# Mutating a minibinder against an Achromobacter tail assembly chaperone

The target is the Achromobacter phage tail assembly chaperone protein (E, or 41 or 14), or possibly one domain of it.

Target sequence: MLDSSFFVSGGVQPRDVELSDGKKHRLYFKEYSGAAFTQYALAIRSKDLKEKAVGMAILIAASLCEADGSEAITFERACELKPEVMQAIFAKVMEVNGVKKEGEGEKNA

Starting minibinder sequence: VNVSSLSEEGRKRALLEEARANFQIAATLLKQVKQDYAELLRERAEAEKSGEGVSEELEEQIKNAKENVGMARLFYTAYRARYLERAQ

Predicted starting complex, target first:
């Protein structure tokens, strides 16, 4: 049996995502893999603006989950997110995966 | 015990190499998106010189490219920090 430390953490982190309606939605996130990040990096460089949204959807589908860590959204469904929702969720994906450090204060409790 | 230490050292090396690879990808991405942004700014300058004005499509491309630089910088900063932490 392989050591679980060889793989991305299965730990689930809750975040409240505020949308333009002013309401907070409790969503759950896990670490995405290095393979998912590689796919994102390739997609974001495409000259086709549609491929940028595909890149964001790749990381969202890899990170957004149910409270028990099970899949919450497919890649195809993530591609159908409204633009402002996709951006808000993607910001939390980055935060959970250690990308955003600005305003490191108490983002949540 | 000694075998356990060797397995832990192998794990640490694997995590370090992964962090190094992700940092290299993030660094390459940042360089490339900065070049993309600079090219669009030059295109805008040429359109302003011609007197035709700047199209809404070009302005949207510039906005998106600027956002890409911002995101790439965040990834670069985070993966550089992770790499340096694991290199200790």
């Amino acid at each position: 049996m392989l050591d679980s430390s060889f793989f991305v953490s299965g730990g689930v982190q809750p975040r409240d995502v505020e949308l333009s309606d002013g309401k907070k939605h409790r969503l759950y996130f896990k670490e995405y893999s290095g393979a998912a990040f590689t796919q994102y990096a390739l997609a974001i460089r495409s000259k086709d603006l549609k491929e940028k949204a595909v890149g964001m959807a790749i990381l969202i589908a890899a990170s957004l989950c149910e409270a028990d860590g099970s899949e919450a959204i497919t890649f195809e469904r993530a591609c159908e997110l409204k633009p402002e929702v996709m951006q808000a969720i993607f910001a939390k994906v980055m935060e959970v995966n250690g990308v955003k450090k600005e305003g490191e204060g108490e983002k949540n409790a | 015990v000694n075998v356990s230490s060797l397995s832990e050292e192998g794990r640490k090396r694997a995590l370090l190499e992964e962090a190094r690879a992700n940092f290299q990808i993030a660094a390459t991405l940042l360089k490339q998106v900065k070049q993309d942004y600079a090219e669009l700014l030059r295109e805008r300058a040429e359109a302003e010189k011609s007197g035709e004005g700047v199209s809404e499509e070009l302005e949207e491309q510039i906005k998106n490219a600027k956002e890409n630089v911002g995101m790439a910088r965040l990834f670069y900063t985070a993966y550089r920090a992770r790499y340096l932490e694991r290199a200790q």

All structures and outcomes here are computed predictions, not measurements.

## Along the two helices

Round 1 mutates binder Glu60 to Ala, and the predicted verdict is greatly improved binding. The glutamate, on helix 2, has no steady partner, while the alanine just grazes target Leu49. Binder Met71 also picks up packing against target Met94. So light a touch hardly explains the gain, though shedding a charge near a hydrophobic side chain may help. The Ala60 design becomes the incumbent.

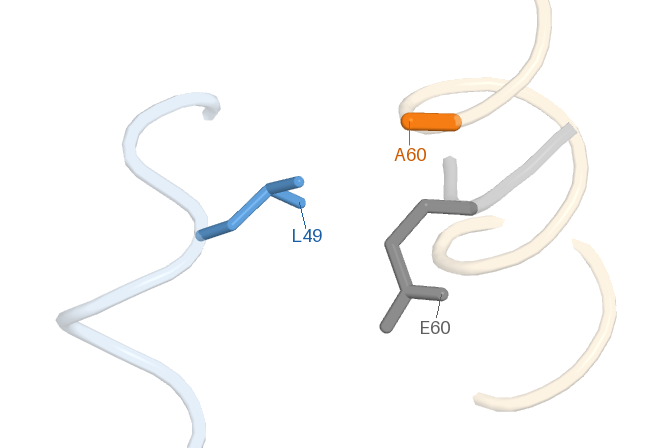
Binder Glu60 to Ala beside target Leu49, with the old side chain gray, the new one orange and the target residue blue. Only one of the repeated predictions is pictured each time, with dashes for its possible hydrogen bonds; the text counts only contacts that most of the models share.

Round 2 pairs Gln32 to Met with Tyr79 to Ser. Honestly, the modelled mutant looks like a big step backward. In the incumbent, Gln32 on helix 1 lies against target Arg45 and hydrogen-bonds to it, while Tyr79 on helix 2 hydrogen-bonds to target Tyr32 and leans on target Phe37. The mutant cannot be placed reliably. Serine is probably too small to replace the ring, but the two effects are not separated, and neither mutation is kept.

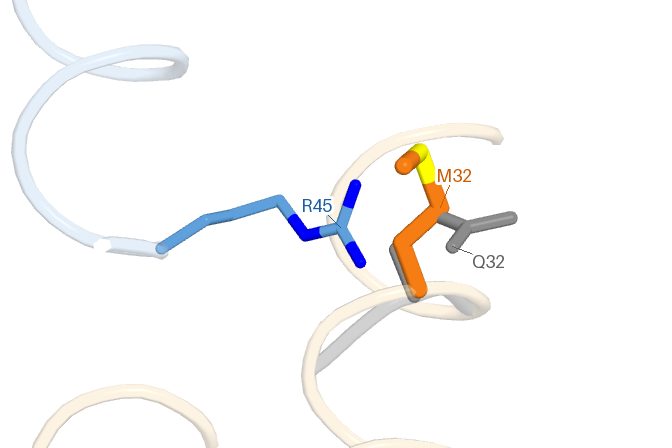
Gln32 to Met near target Arg45, with the variant overlaid on the earlier pose.

In round 3, the binder carrying Leu74 to Phe and Phe75 to Tyr is predicted to bind far less well than the incumbent. Leu74 only brushes target Val99, but its helix 2 neighbour Phe75 nestles among target Phe37, Tyr40, Leu59 and Val99. The mutant has no convincing bound arrangement. Burying a hydroxyl in that greasy patch could be costly, as could the added ring at 74.

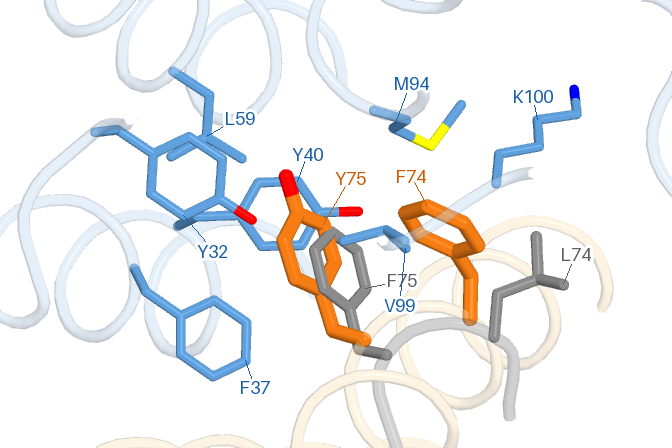
Leu74 to Phe and Phe75 to Tyr, overlaid on the earlier pose, with target Phe37, Tyr40, Leu59 and Val99.

With Leu29 to Ile in round 4, the computed complex seems much more loosely bound. Leu29 reaches from helix 1 to target Ala41, Ile44 and Arg45, and with isoleucine the docking becomes uncertain. The two residues are the same size, so shape is the likely issue: isoleucine branches nearer the backbone and may fit this surface poorly.

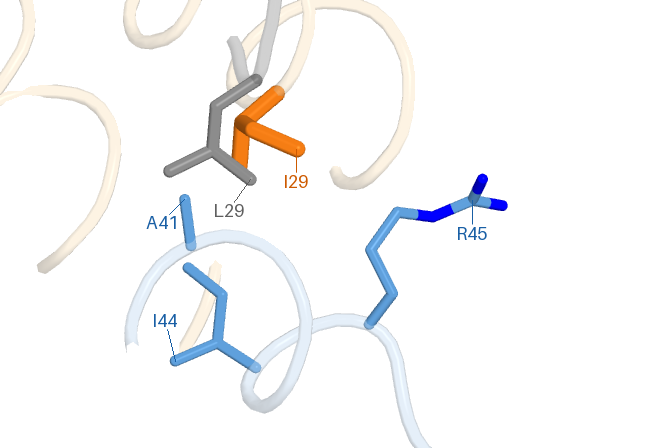
Leu29 to Ile with target Ala41, Ile44 and Arg45.

## The face of helix 2

The verdict on round 5, Asn64 to Trp, is reduced predicted binding. Asparagine rests on target Leu49 and hydrogen-bonds to target Lys52. Tryptophan lies against both but gives up the hydrogen bond, which suggests that the lysine is better served by a polar partner than by extra bulk.

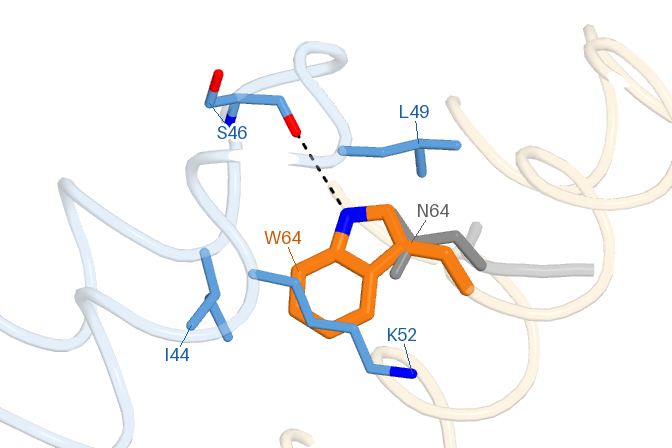
Asn64 to Trp with target Ile44, Ser46, Leu49 and Lys52.

Round 6 changes Phe75 to Met, and frankly the prediction looks like a major setback. The ring's contacts with target Phe37, Tyr40, Leu59 and Val99 give way to a model too uncertain to read. Methionine is hydrophobic too, so this patch probably needs the flat, rigid surface of a ring.

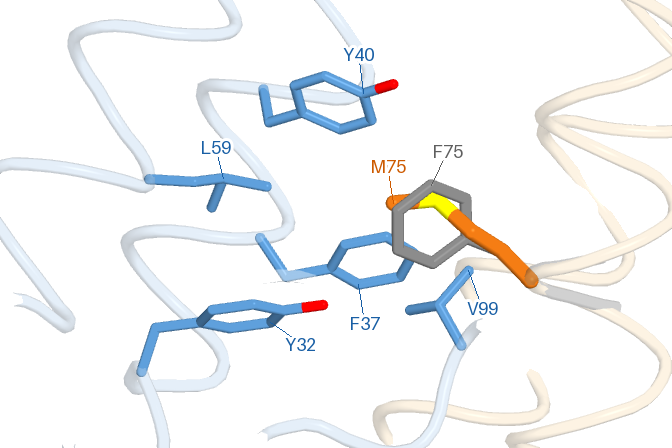
Phe75 to Met among target Tyr32, Phe37, Tyr40, Leu59 and Val99.

Round 7 gives the binder Gln61 to Tyr and Asn68 to Leu, and it falls far short of the incumbent in predicted binding. Gln61 only skims target Lys47, whereas Asn68 sits against target Ile44 and hydrogen-bonds to its backbone. No dependable pose emerges for the mutant. A leucine side chain cannot make that bond, although the tyrosine may share the blame. The incumbent still carries only Ala60 as a change.

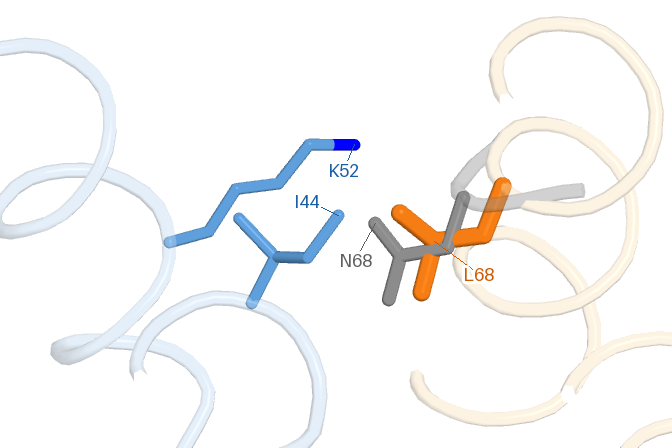
Asn68 to Leu, overlaid on the earlier pose, with target Ile44 and Lys52.

## Around target Phe37, Arg45 and Val99

With Ile25 to Arg and Gln32 to Leu in round 8, the modelled complex seems more tightly bound. On helix 1, Ile25 touches target Phe37, and the longer arginine covers target Gly34 as well. Leu32 gives up the hydrogen bond to target Arg45 but still lies against it, and binder Leu29 now reaches target Phe37 too. Broader packing along this target helix may explain the gain, though neither mutation can claim it alone. Both join Ala60 in the incumbent.

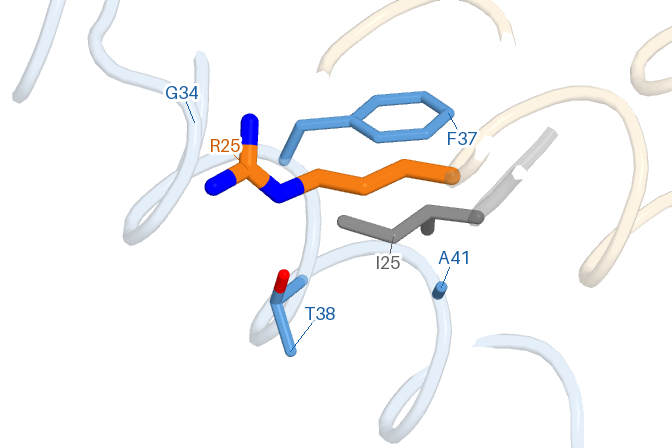
Ile25 to Arg with target Gly34, Phe37, Thr38 and Ala41.

For round 9, Ala78 to Tyr, the computed verdict is sharply reduced binding. The alanine's methyl group, on helix 2, sits against target Val99, and with tyrosine the binder finds no trustworthy placement. There is probably too little room for a ring beside this target loop.

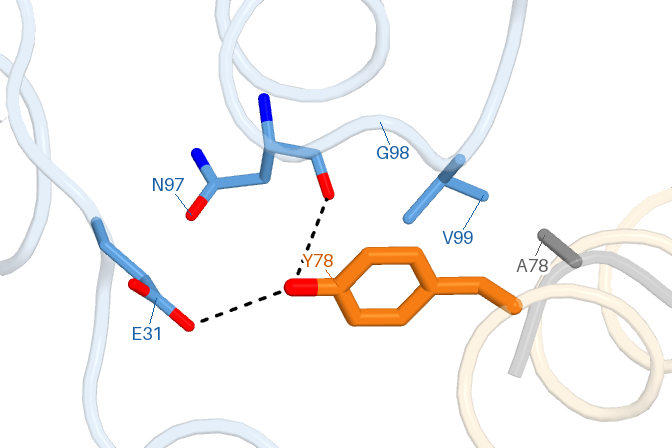
Ala78 to Tyr with target Glu31, Asn97, Gly98 and Val99.

Round 10 tries Leu74 to Tyr, which honestly looks like a long step backward in the prediction. In the incumbent, the leucine contacts target Lys100, while the tyrosine contacts target Met94 and Lys101 instead. That exchange does not by itself explain so large a loss.

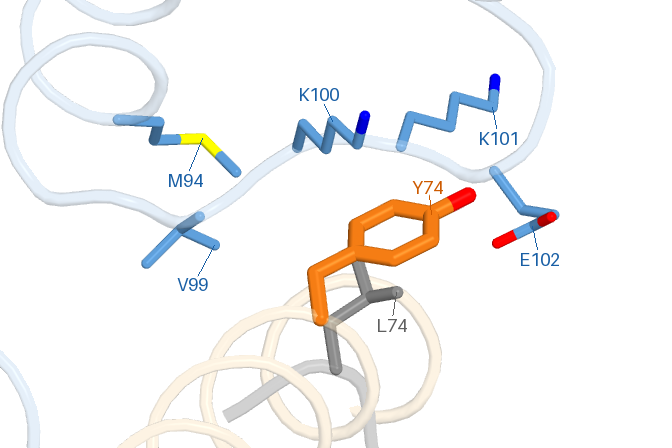
Leu74 to Tyr with target Met94, Val99, Lys100 and Lys101.

In round 11, the binder carrying Asp36 to Ser is expected to bind much more weakly than the incumbent. Asp36, on helix 1, forms a salt bridge with target Arg45. The serine instead hydrogen-bonds to target Glu51, and the binder sits in a different pose. The charge pair plausibly helps set the binder's orientation, and Asp36 stays.

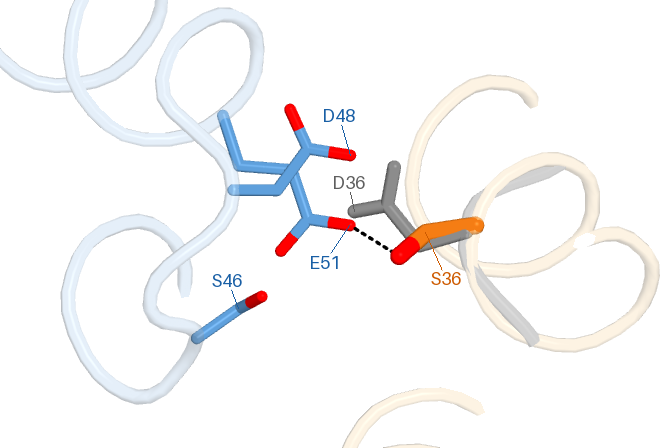
Asp36 to Ser with target Ser46, Asp48 and Glu51, the old binder overlaid on the new pose.

## Near the target's loops

With Arg82 to Lys in round 12, the predicted complex seems about as tightly bound. The arginine, on helix 2, makes a salt bridge with target Glu31 and a hydrogen bond to the backbone of target Asn97. Lysine keeps only the hydrogen bond, so this salt bridge appears to add little. The incumbent retains Arg82.

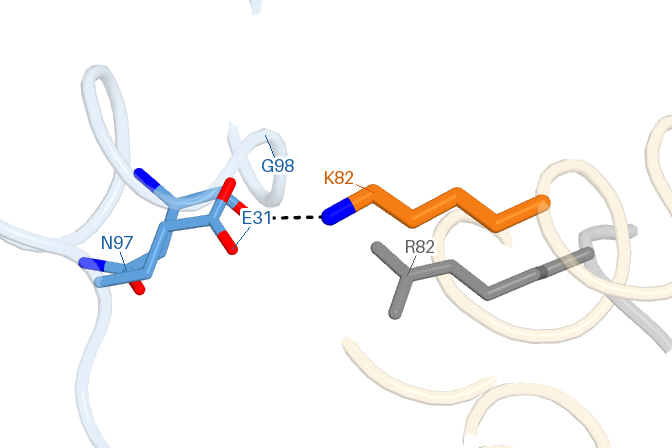
Arg82 to Lys with target Glu31, Asn97 and Gly98.

The verdict on round 13, Asn22 to Gln, is improved predicted binding. The asparagine, on helix 1, scarcely reaches target Gly34, while glutamine, one methylene longer, settles against target Phe37. Binder Ala26 and Tyr79 lose their packing on that ring, so the gain may reflect a better arrangement around it. Gln22 is carried forward.

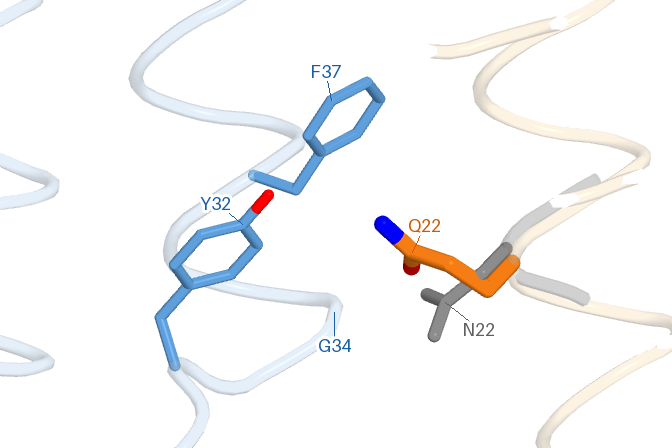
Asn22 to Gln with target Tyr32, Gly34 and Phe37.

Round 14 combines Ala60 to Glu with Leu74 to Val, and the modelled mutant frankly looks far worse. Ala60 and Leu74 make only glancing contact with target Leu49 and Val99, respectively, yet the mutant has no reliable docking. Restoring the glutamate undoes round 1 and is a reasonable suspect, but valine, which is less comfortable in helices, may contribute.

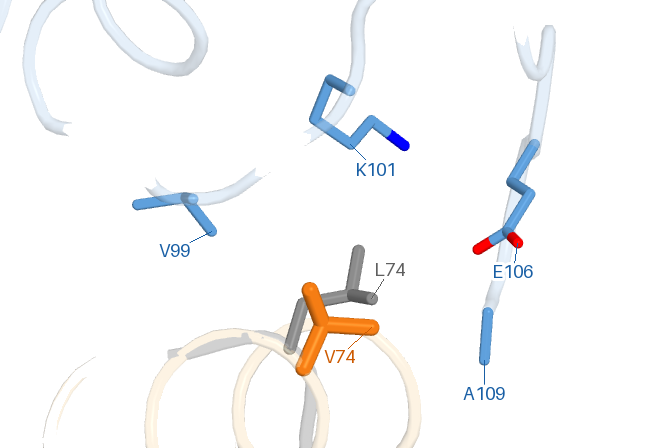
Leu74 to Val, overlaid on the earlier pose, with target Val99, Lys101, Glu106 and Ala109.

## Opposite target Arg45, and the flank of helix 2

In round 15, the binder carrying Leu32 to Asp roughly matches the incumbent in predicted binding. Both side chains lie against target Arg45, and aspartate adds a salt bridge to it. The cost of stripping water from the charge may cancel the benefit, particularly as binder Asp36 already pairs with that arginine. Leu32 stays.

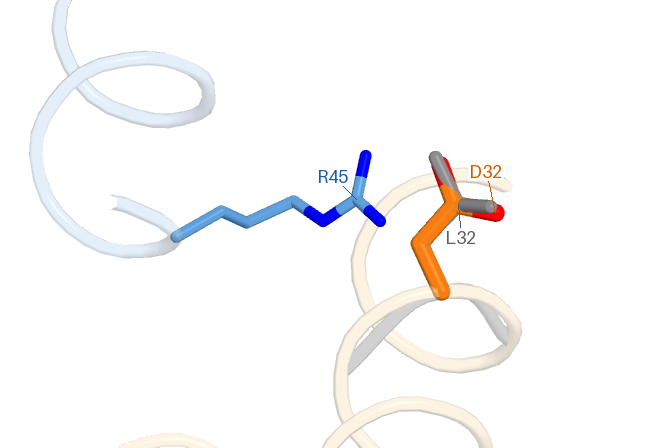
Leu32 to Asp beside target Arg45.

With Leu32 to Trp in round 16, the computed complex seems far more loosely bound. Leucine fits alongside target Arg45, whereas tryptophan leaves the binder's position unresolved. Since glutamine, leucine and aspartate are all accommodated here, bulk is a likelier problem than polarity.

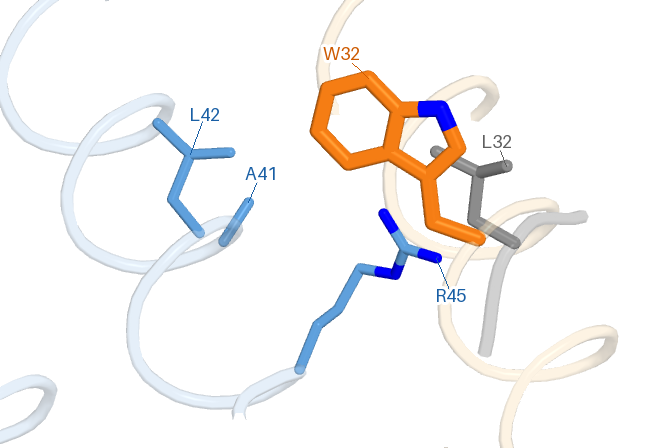
Leu32 to Trp, overlaid on the earlier pose, with target Ala41, Leu42 and Arg45.

For round 17, Leu29 to Ser, the predicted verdict is greatly reduced binding. Leucine spans target Phe37, Ala41, Ile44 and Arg45, of which serine merely grazes Ala41 and Ile44. Binder Val33 gains contact with target Ile44 and binder Tyr79 with target Phe37, while binder Arg82 loses its bridge to target Glu31. As in round 4, the site seems to need leucine's particular hydrophobic shape.

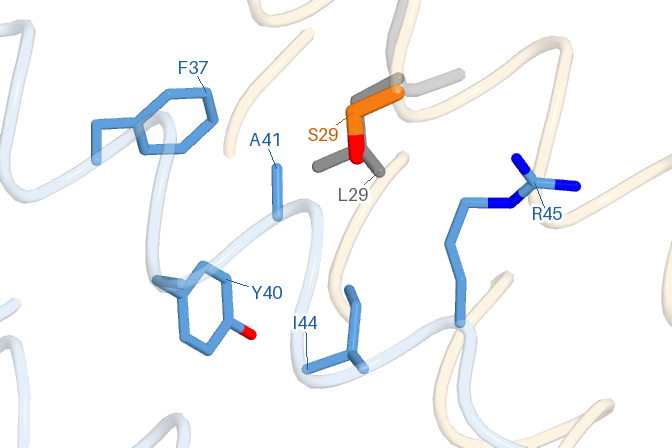
Leu29 to Ser with target Phe37, Tyr40, Ala41, Ile44 and Arg45.

Round 18 mutates Lys66 to Met, and honestly the prediction looks like a large step backward. Lys66, on helix 2, has no consistent contact with the target, yet the mutant cannot be docked with confidence. The contacts offer no explanation, and the lysine is retained.

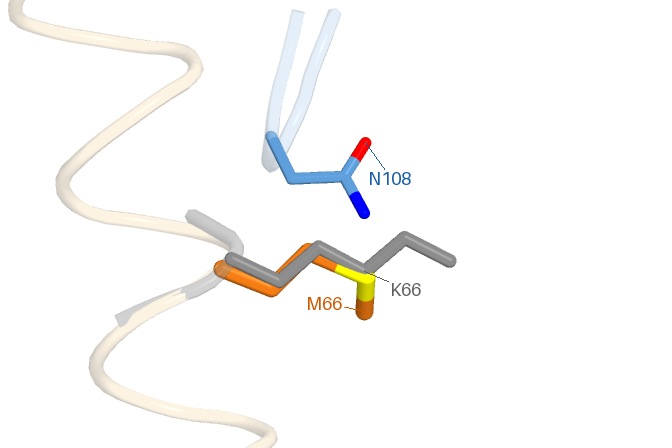
Lys66 to Met, overlaid on the earlier pose, with target Asn108.

## The interface as a whole

The best design overall is the incumbent from round 13, which carries Asn22 to Gln, Ile25 to Arg, Gln32 to Leu and Glu60 to Ala. It is predicted to bind far better than the start, with a confidently modelled interface.

Its sequence: VNVSSLSEEGRKRALLEEARAQFQRAATLLKLVKQDYAELLRERAEAEKSGEGVSEELEAQIKNAKENVGMARLFYTAYRARYLERAQ

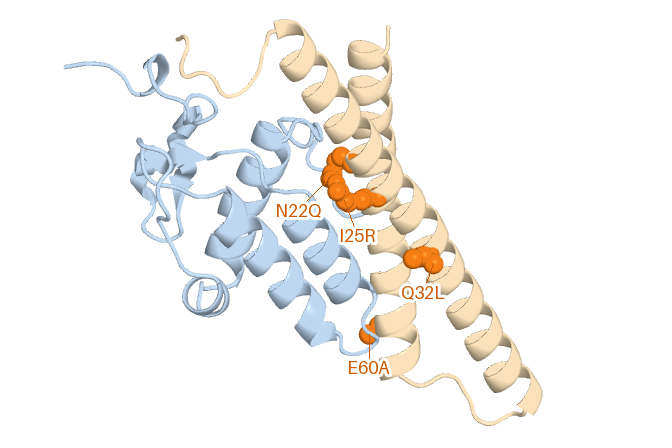
The whole final complex, with the target pale blue, the binder pale orange and the side chains that differ from the start as orange spheres.

The predictions favor two precisely shaped hydrophobic anchors on the binder. Leu29 lies across target Phe37, Ala41, Ile44 and Arg45, and Phe75 sits among target Phe37, Tyr40, Met94 and Val99. Even conservative replacements fare badly at both. Around them, the long side chains of binder Gln22 and Arg25 reach target Phe37, binder Met71 covers target Phe90 and Met94, and the small binder Ala78 fits against target Val99.

The favored design also keeps its polar partners, most clearly the acidic Asp36 for target Arg45 and the amide of Asn64 for target Lys52. Binder Glu67 pairs with that lysine too, while binder Asn68 and Tyr79 hydrogen-bond to the target's Ile44 backbone and Tyr32, respectively, though none of these three is tested alone. Binder position 32 accepts leucine or aspartate, and position 82 arginine or lysine.

On the binder, the predictions argue against large aromatics at 32, 64, 74 and 78, glutamate at 60, methionine in place of Lys66, and giving up the charge at 36 or the shape of either anchor.